The starting design was an antibody Fv that engaged its target, a bacterial ABM domain-containing protein, through the heavy-chain binding loops.

Target sequence: MTNRTGAVRLSGFLRCASVEDIQLVETHLPEHLRLTRAEPGCISFDVTQTDDPLIWRVEELFVDRAAFDFHQQRTRASEWFAATSAIPRDYEITAVA

Starting design: VH: EVQLQQSGAELVKPGASVKLSCTASGFDIRDKAMHWVKQRPEKGLEWIGRIDLLYLNLKYDPKFQDKATITADTSSNTAYLQLSSLTSEDTAVYYCAGGALFTLKYWGQGTTLTVSS VL: DIQMTQSPASLSASVGETVTITCRASGNIGRDLAWYQQKQGKSPQLLVYNADELADGVPSRFSGSGSGTQYSLKINSLQPEDFGSYYCQHYGGNLLTFGGGTKLEIK

Every structure and binding effect described here was predicted by computation, not measured. Residues are numbered sequentially along each chain.

CDR-H2 supplied most of the interface. Heavy-chain L54 nestled among target F68, Q72, Y91 and I93, where a helix met a strand, and the backbones of heavy-chain L53 and L54 hydrogen-bonded to target R76. Heavy-chain D52 hydrogen-bonded to target Y91, heavy-chain Y55 lay against target R89 and Y91, and heavy-chain L56 rested on target R76 and F81. In CDR-H1, heavy-chain D31 touched target I93 and formed a salt bridge with target R65, which also lay near the like charge of heavy-chain R30. From CDR-H3, heavy-chain L101 reached target P88.

## Step 1: Heavy-chain Y55V

The heavy-chain Y55V variant was predicted to bind more weakly than the starting design, which remained the template, the best design so far. Valine still touched target R89 and Y91, but heavy-chain D52 lost its hydrogen bond to target Y91, and heavy-chain L54 traded packing on target Q72 for a backbone hydrogen bond. The short, branched valine may have covered this surface less well while offering no polar group in compensation.

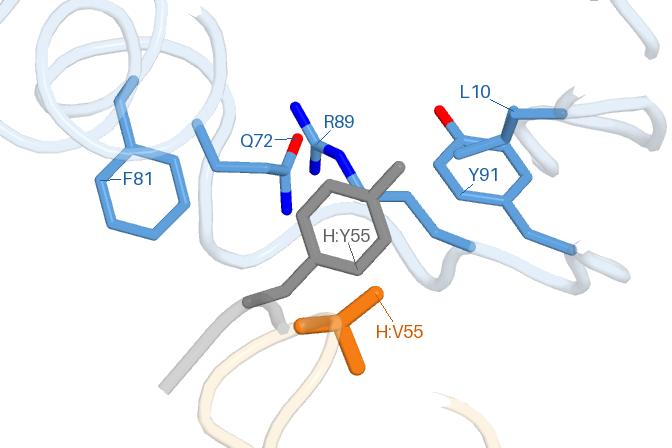
Heavy-chain Y55V beside target R89 and Y91, with the old side chain gray, the new one orange and target residues blue. The close-ups each come from a single predicted structure, whose polar contacts are dashed; the text counts only contacts that most of the models share.

## Step 2: Heavy-chain R30L and L54M

In the heavy-chain R30L and L54M variant, predicted recognition of the target was far poorer. One substitution removed the charge near target R65, and the other put flexible methionine where leucine had fitted against target F68 and Y91. No reliable pose emerged, and the loss could not be assigned to either.

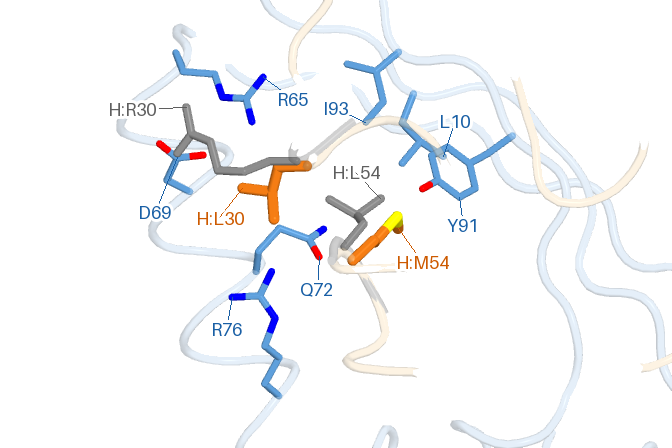
Heavy-chain R30L and L54M laid onto the template's pose, near target R65, Q72 and Y91.

## Step 3: Heavy-chain D31Q

Relative to the template, heavy-chain D31Q was predicted to strongly disfavor complex formation. Aspartate had paired with target R65 and touched target I93, whereas the variant could not be placed with confidence. Neutral glutamine cannot form a salt bridge, which suggested that the charge pair was an important anchor.

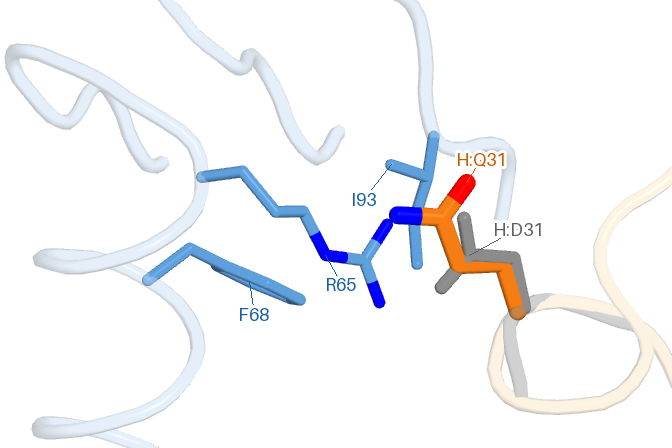
Heavy-chain D31Q laid onto the template's pose, near target R65, F68 and I93.

## Step 4: Heavy-chain Y55N

Heavy-chain Y55N was about neutral for computed binding and was not retained. Asparagine gave up contact with target Y91 but stayed against target R89 and hydrogen-bonded to its backbone. Heavy-chain D52 and L54 changed their contacts just as they had with valine, so the new hydrogen bond may have supplied the compensation that valine lacked.

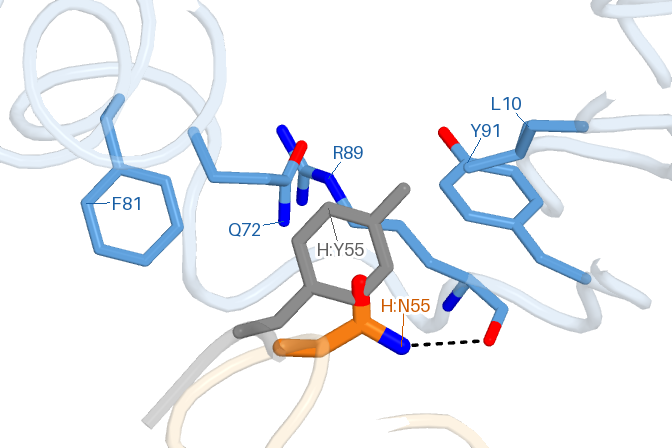
Heavy-chain Y55N beside target F81, R89 and Y91.

## Step 5: Heavy-chain R30Q and D31L

All told, the heavy-chain R30Q and D31L variant was predicted to bind much more weakly. Both charges facing target R65 were gone, and no dependable pose was found. Loss of the salt bridge was again a plausible cause, although the two substitutions were not separated.

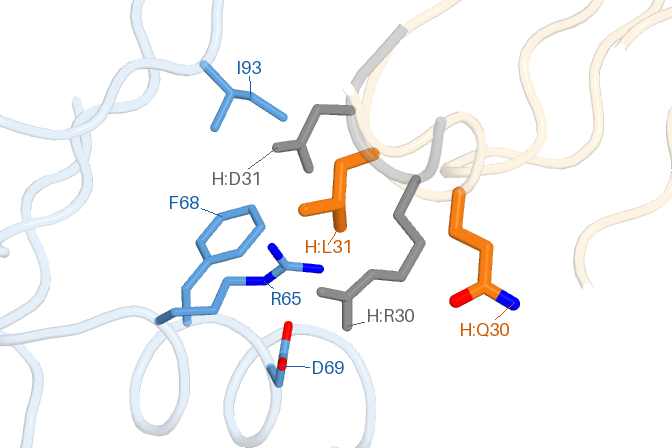
Heavy-chain R30Q and D31L near target R65, D69 and I93.

## Step 6: Heavy-chain R30E and A33V

With heavy-chain R30E and A33V, modelled recognition was far poorer. Glutamate should in principle complement target R65 better than arginine, and the alanine had made no steady contact, yet the variant had no trustworthy pose. The contacts did not explain this result.

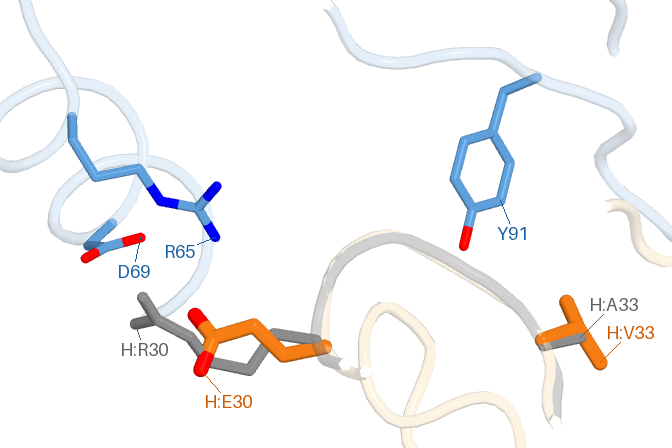
Heavy-chain R30E and A33V laid onto the template's pose, near target R65, D69 and Y91.

## Step 7: Heavy-chain L54Y

In the prediction, heavy-chain L54Y seemed to disfavor complex formation. Tyrosine kept leucine's packing partners, reached target L10 and hydrogen-bonded to target E60 and Q72, but the backbone bond to target R76 disappeared. That loss, or the cost of burying a larger and more polar group, may have outweighed the added contacts.

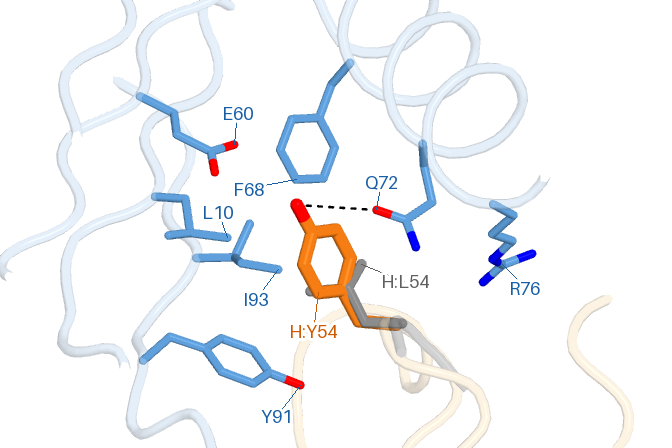
Heavy-chain L54Y among target L10, E60, F68, Q72 and Y91.

## Step 8: Heavy-chain N57Q and light-chain G30K

Together, heavy-chain N57Q and light-chain G30K helped predicted binding, and both entered the template. Neither original residue had held a steady contact. Glutamine, one methylene longer than asparagine, hydrogen-bonded to the backbone of target loop residues S85 and I87, while the lysine in CDR-L1 formed a salt bridge with target D52. Either extension of the interface, or both, could have produced the gain.

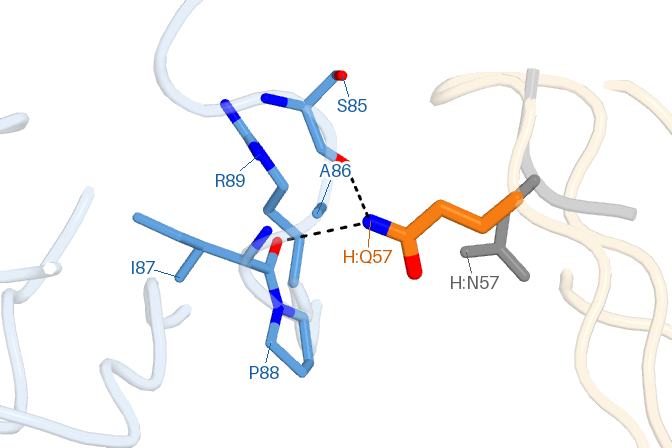
Heavy-chain N57Q beside target S85, A86 and I87.

## Step 9: Heavy-chain A33L and Y55F

The heavy-chain A33L and Y55F variant was predicted to bind about as well as the new template and was not adopted. Leucine packed against target Y91, which alanine had only grazed, and heavy-chain L101 also settled against that ring. Phenylalanine kept the contacts with target R89 and Y91 and added target L10. The tyrosine hydroxyl thus appeared dispensable in this pairing, but extra packing brought no net benefit.

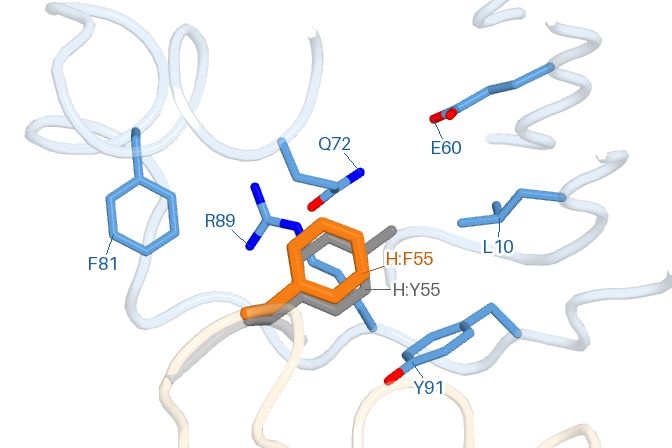
Heavy-chain Y55F beside target L10, R89 and Y91.

## Step 10: Heavy-chain F102L and light-chain D32R

In the variant with heavy-chain F102L and light-chain D32R, computed recognition was poorer. The phenylalanine had lain on target D90, and the aspartate had paired with target R15. In a shifted pose, both replacements touched target A86, and the arginine paired with target D21. Some contacts formed elsewhere, but heavy-chain D52 and L53 lost their hydrogen bonds to target Y91 and R76. Reversing the charge opposite target R15 may have driven the shift.

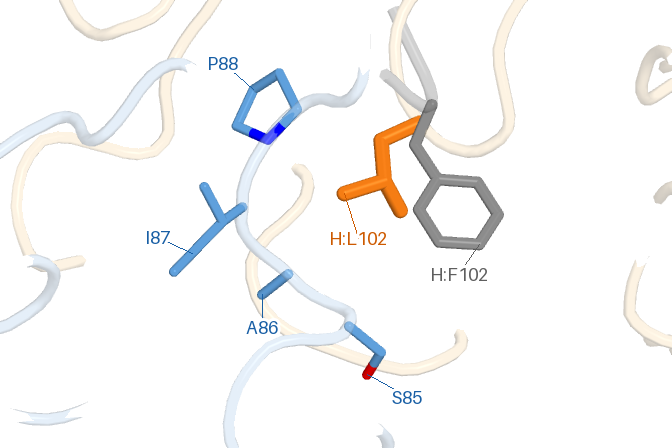
Heavy-chain F102L near target A86 and P88, with the template laid onto the new pose.

## Step 11: Heavy-chain L54F and Q57N

Heavy-chain L54F with Q57N was predicted to disfavor the complex severely, and the pose became uncertain. The return to asparagine shortened the side chain that had reached target S85 and I87, while phenylalanine added bulk at the site lined by target F68 and Y91. Both could have contributed, the latter in keeping with the earlier tyrosine result.

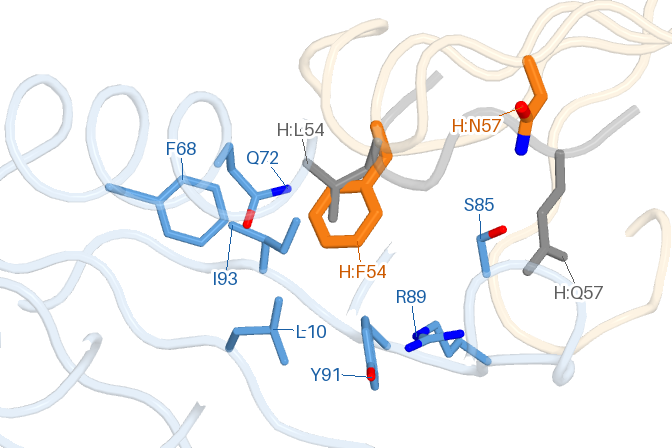
Heavy-chain L54F and Q57N near target F68, S85 and Y91.

## Step 12: Light-chain D32L and G92P

For this binder, light-chain D32L and G92P greatly hindered modelled binding. Leucine touched target R15 but could not replace the salt bridge. Proline lay on target P88, whereas glycine had only brushed target R15. Heavy-chain A100 and light-chain K30 gained packing on target D90 and L54, respectively, apparently too little to offset the lost charge pair, a stiffened CDR-L3, or both.

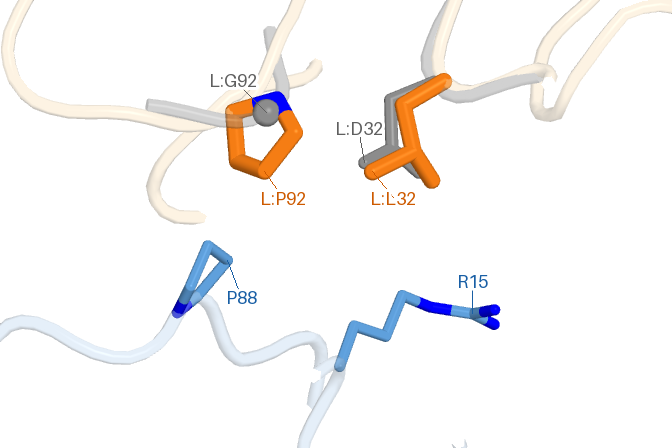
Light-chain D32L and G92P near target R15 and P88, with the template laid onto the new pose.

## Step 13: Heavy-chain R30L

The variant carrying heavy-chain R30L alone was expected to bind more weakly. Leucine removed the like charge beside target R65 but found no lasting contact, and heavy-chain L54 lost its packing on target I93. The arginine may therefore have helped to position the neighboring loops despite its apparently unfavorable charge.

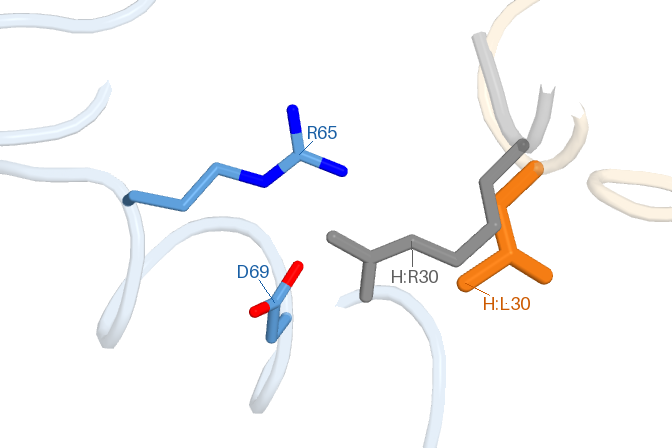
Heavy-chain R30L near target R65 and D69.

## Step 14: Heavy-chain D52W and L101K

With heavy-chain D52W and L101K, predicted recognition was far poorer, and no convincing pose remained. Bulky tryptophan replaced an aspartate that both touched and hydrogen-bonded to target Y91, while lysine put a charge where leucine had skimmed target D90 and Y91. Either might have disrupted the fit around that tyrosine.

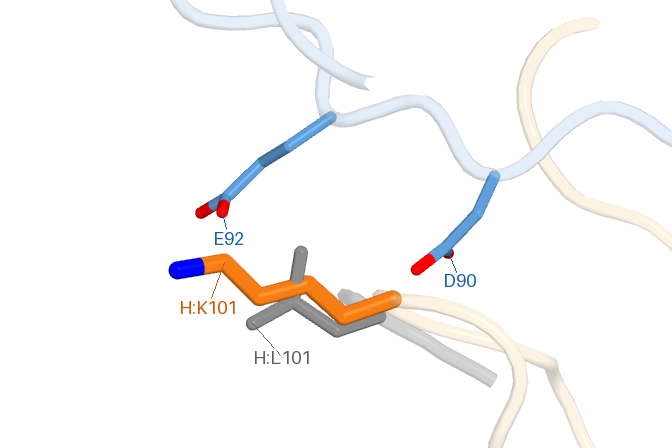
Heavy-chain L101K near target D90 and E92.

## Step 15: Heavy-chain F102N

Relative to the template, heavy-chain F102N was predicted to favor complex formation, and it was carried forward. Asparagine preserved the packing on target D90 and added a backbone hydrogen bond with it. Next door, heavy-chain L101 packed against target Y91, and their backbones hydrogen-bonded. A smaller, polar residue probably suited the acidic partner and let CDR-H3 lie closer to the target strand.

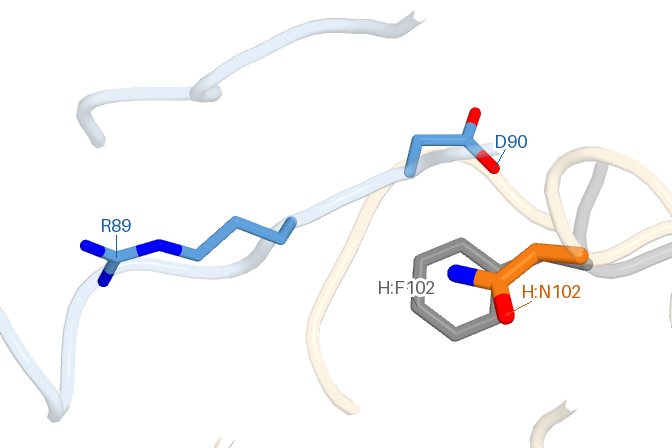
Heavy-chain F102N beside target R89 and D90.

## Step 16: Heavy-chain L54I and N102R

Heavy-chain L54I and N102R sharply hindered computed binding. Isoleucine still touched target Y91 and I93 but no longer packed on target F68 or Q72. Arginine exchanged the backbone bond with target D90 for a salt bridge, while approaching the positive charge of target R15. Heavy-chain Q57 also lost its bond to target I87. Poorer filling of the hydrophobic site and charge repulsion were both plausible causes.

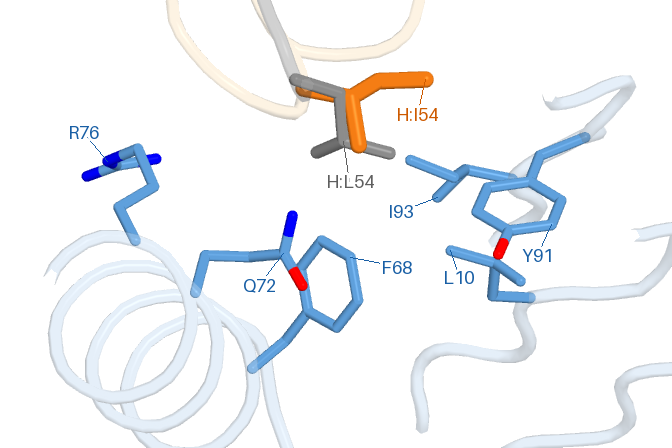
Heavy-chain L54I among target F68, Q72, Y91 and I93.

## Step 17: Heavy-chain A33P and light-chain Y91F

All told, the variant with heavy-chain A33P and light-chain Y91F was predicted to bind more strongly, and it became the template. Proline turned a glancing contact with target Y91 into packing. Light-chain F91 rested on target R15 and P88, where the tyrosine had made no steady contact. Heavy-chain L101 moved from target Y91 toward target P88 and R89, and both backbone bonds gained in step 15 were lost. Better nonpolar fit from either substitution may have outweighed them.

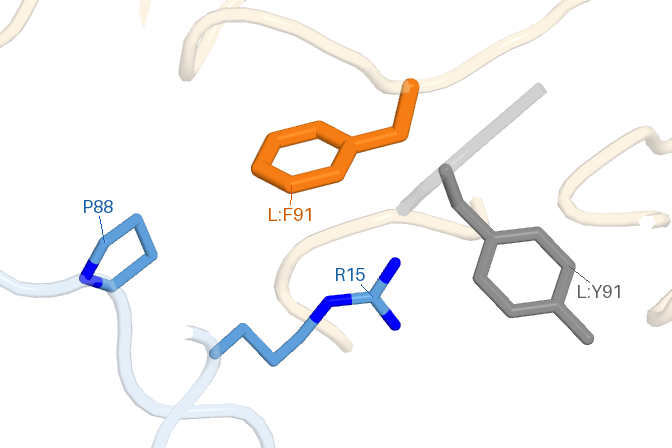
Light-chain Y91F beside target R15 and P88.

## The resulting interface

The best design combined heavy-chain A33P, N57Q and F102N with light-chain G30K and Y91F. It was predicted to bind far better than the starting design, with a confidently modelled interface.

Final design: VH: EVQLQQSGAELVKPGASVKLSCTASGFDIRDKPMHWVKQRPEKGLEWIGRIDLLYLQLKYDPKFQDKATITADTSSNTAYLQLSSLTSEDTAVYYCAGGALNTLKYWGQGTTLTVSS VL: DIQMTQSPASLSASVGETVTITCRASGNIKRDLAWYQQKQGKSPQLLVYNADELADGVPSRFSGSGSGTQYSLKINSLQPEDFGSYYCQHFGGNLLTFGGGTKLEIK

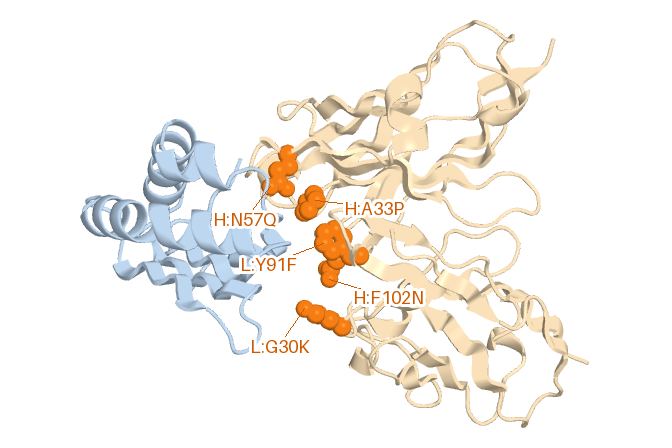
The final complex, with the target pale blue, the binder pale orange and side chains that differ from the start as orange spheres.

The predictions favored a nonpolar center around target F68, Y91 and I93. Leucine fared best at heavy-chain position 54, supported by the hydrogen bond of heavy-chain D52 and the packing of heavy-chain P33 and L56. Heavy-chain position 55 accepted an aromatic ring or a hydrogen-bonding asparagine, but valine fared worse.

Around this center, they favored complementary charges: heavy-chain D31 opposite target R65, light-chain D32 opposite target R15, and light-chain K30 opposite target D52. The target stretch from S85 to D90 was best met by amides at heavy-chain positions 57 and 102 and by nonpolar heavy-chain L101 and light-chain F91. Of the retained substitutions, only heavy-chain F102N was tested alone.

The predictions disfavored variants that removed the binder's interfacial aspartates, reshaped heavy-chain L54, replaced heavy-chain R30 or put positive charge at heavy-chain positions 101 or 102, although much of this evidence came from paired substitutions. Additional contacts were no guarantee of better predicted binding, especially when an existing salt bridge or close fit was given up for them.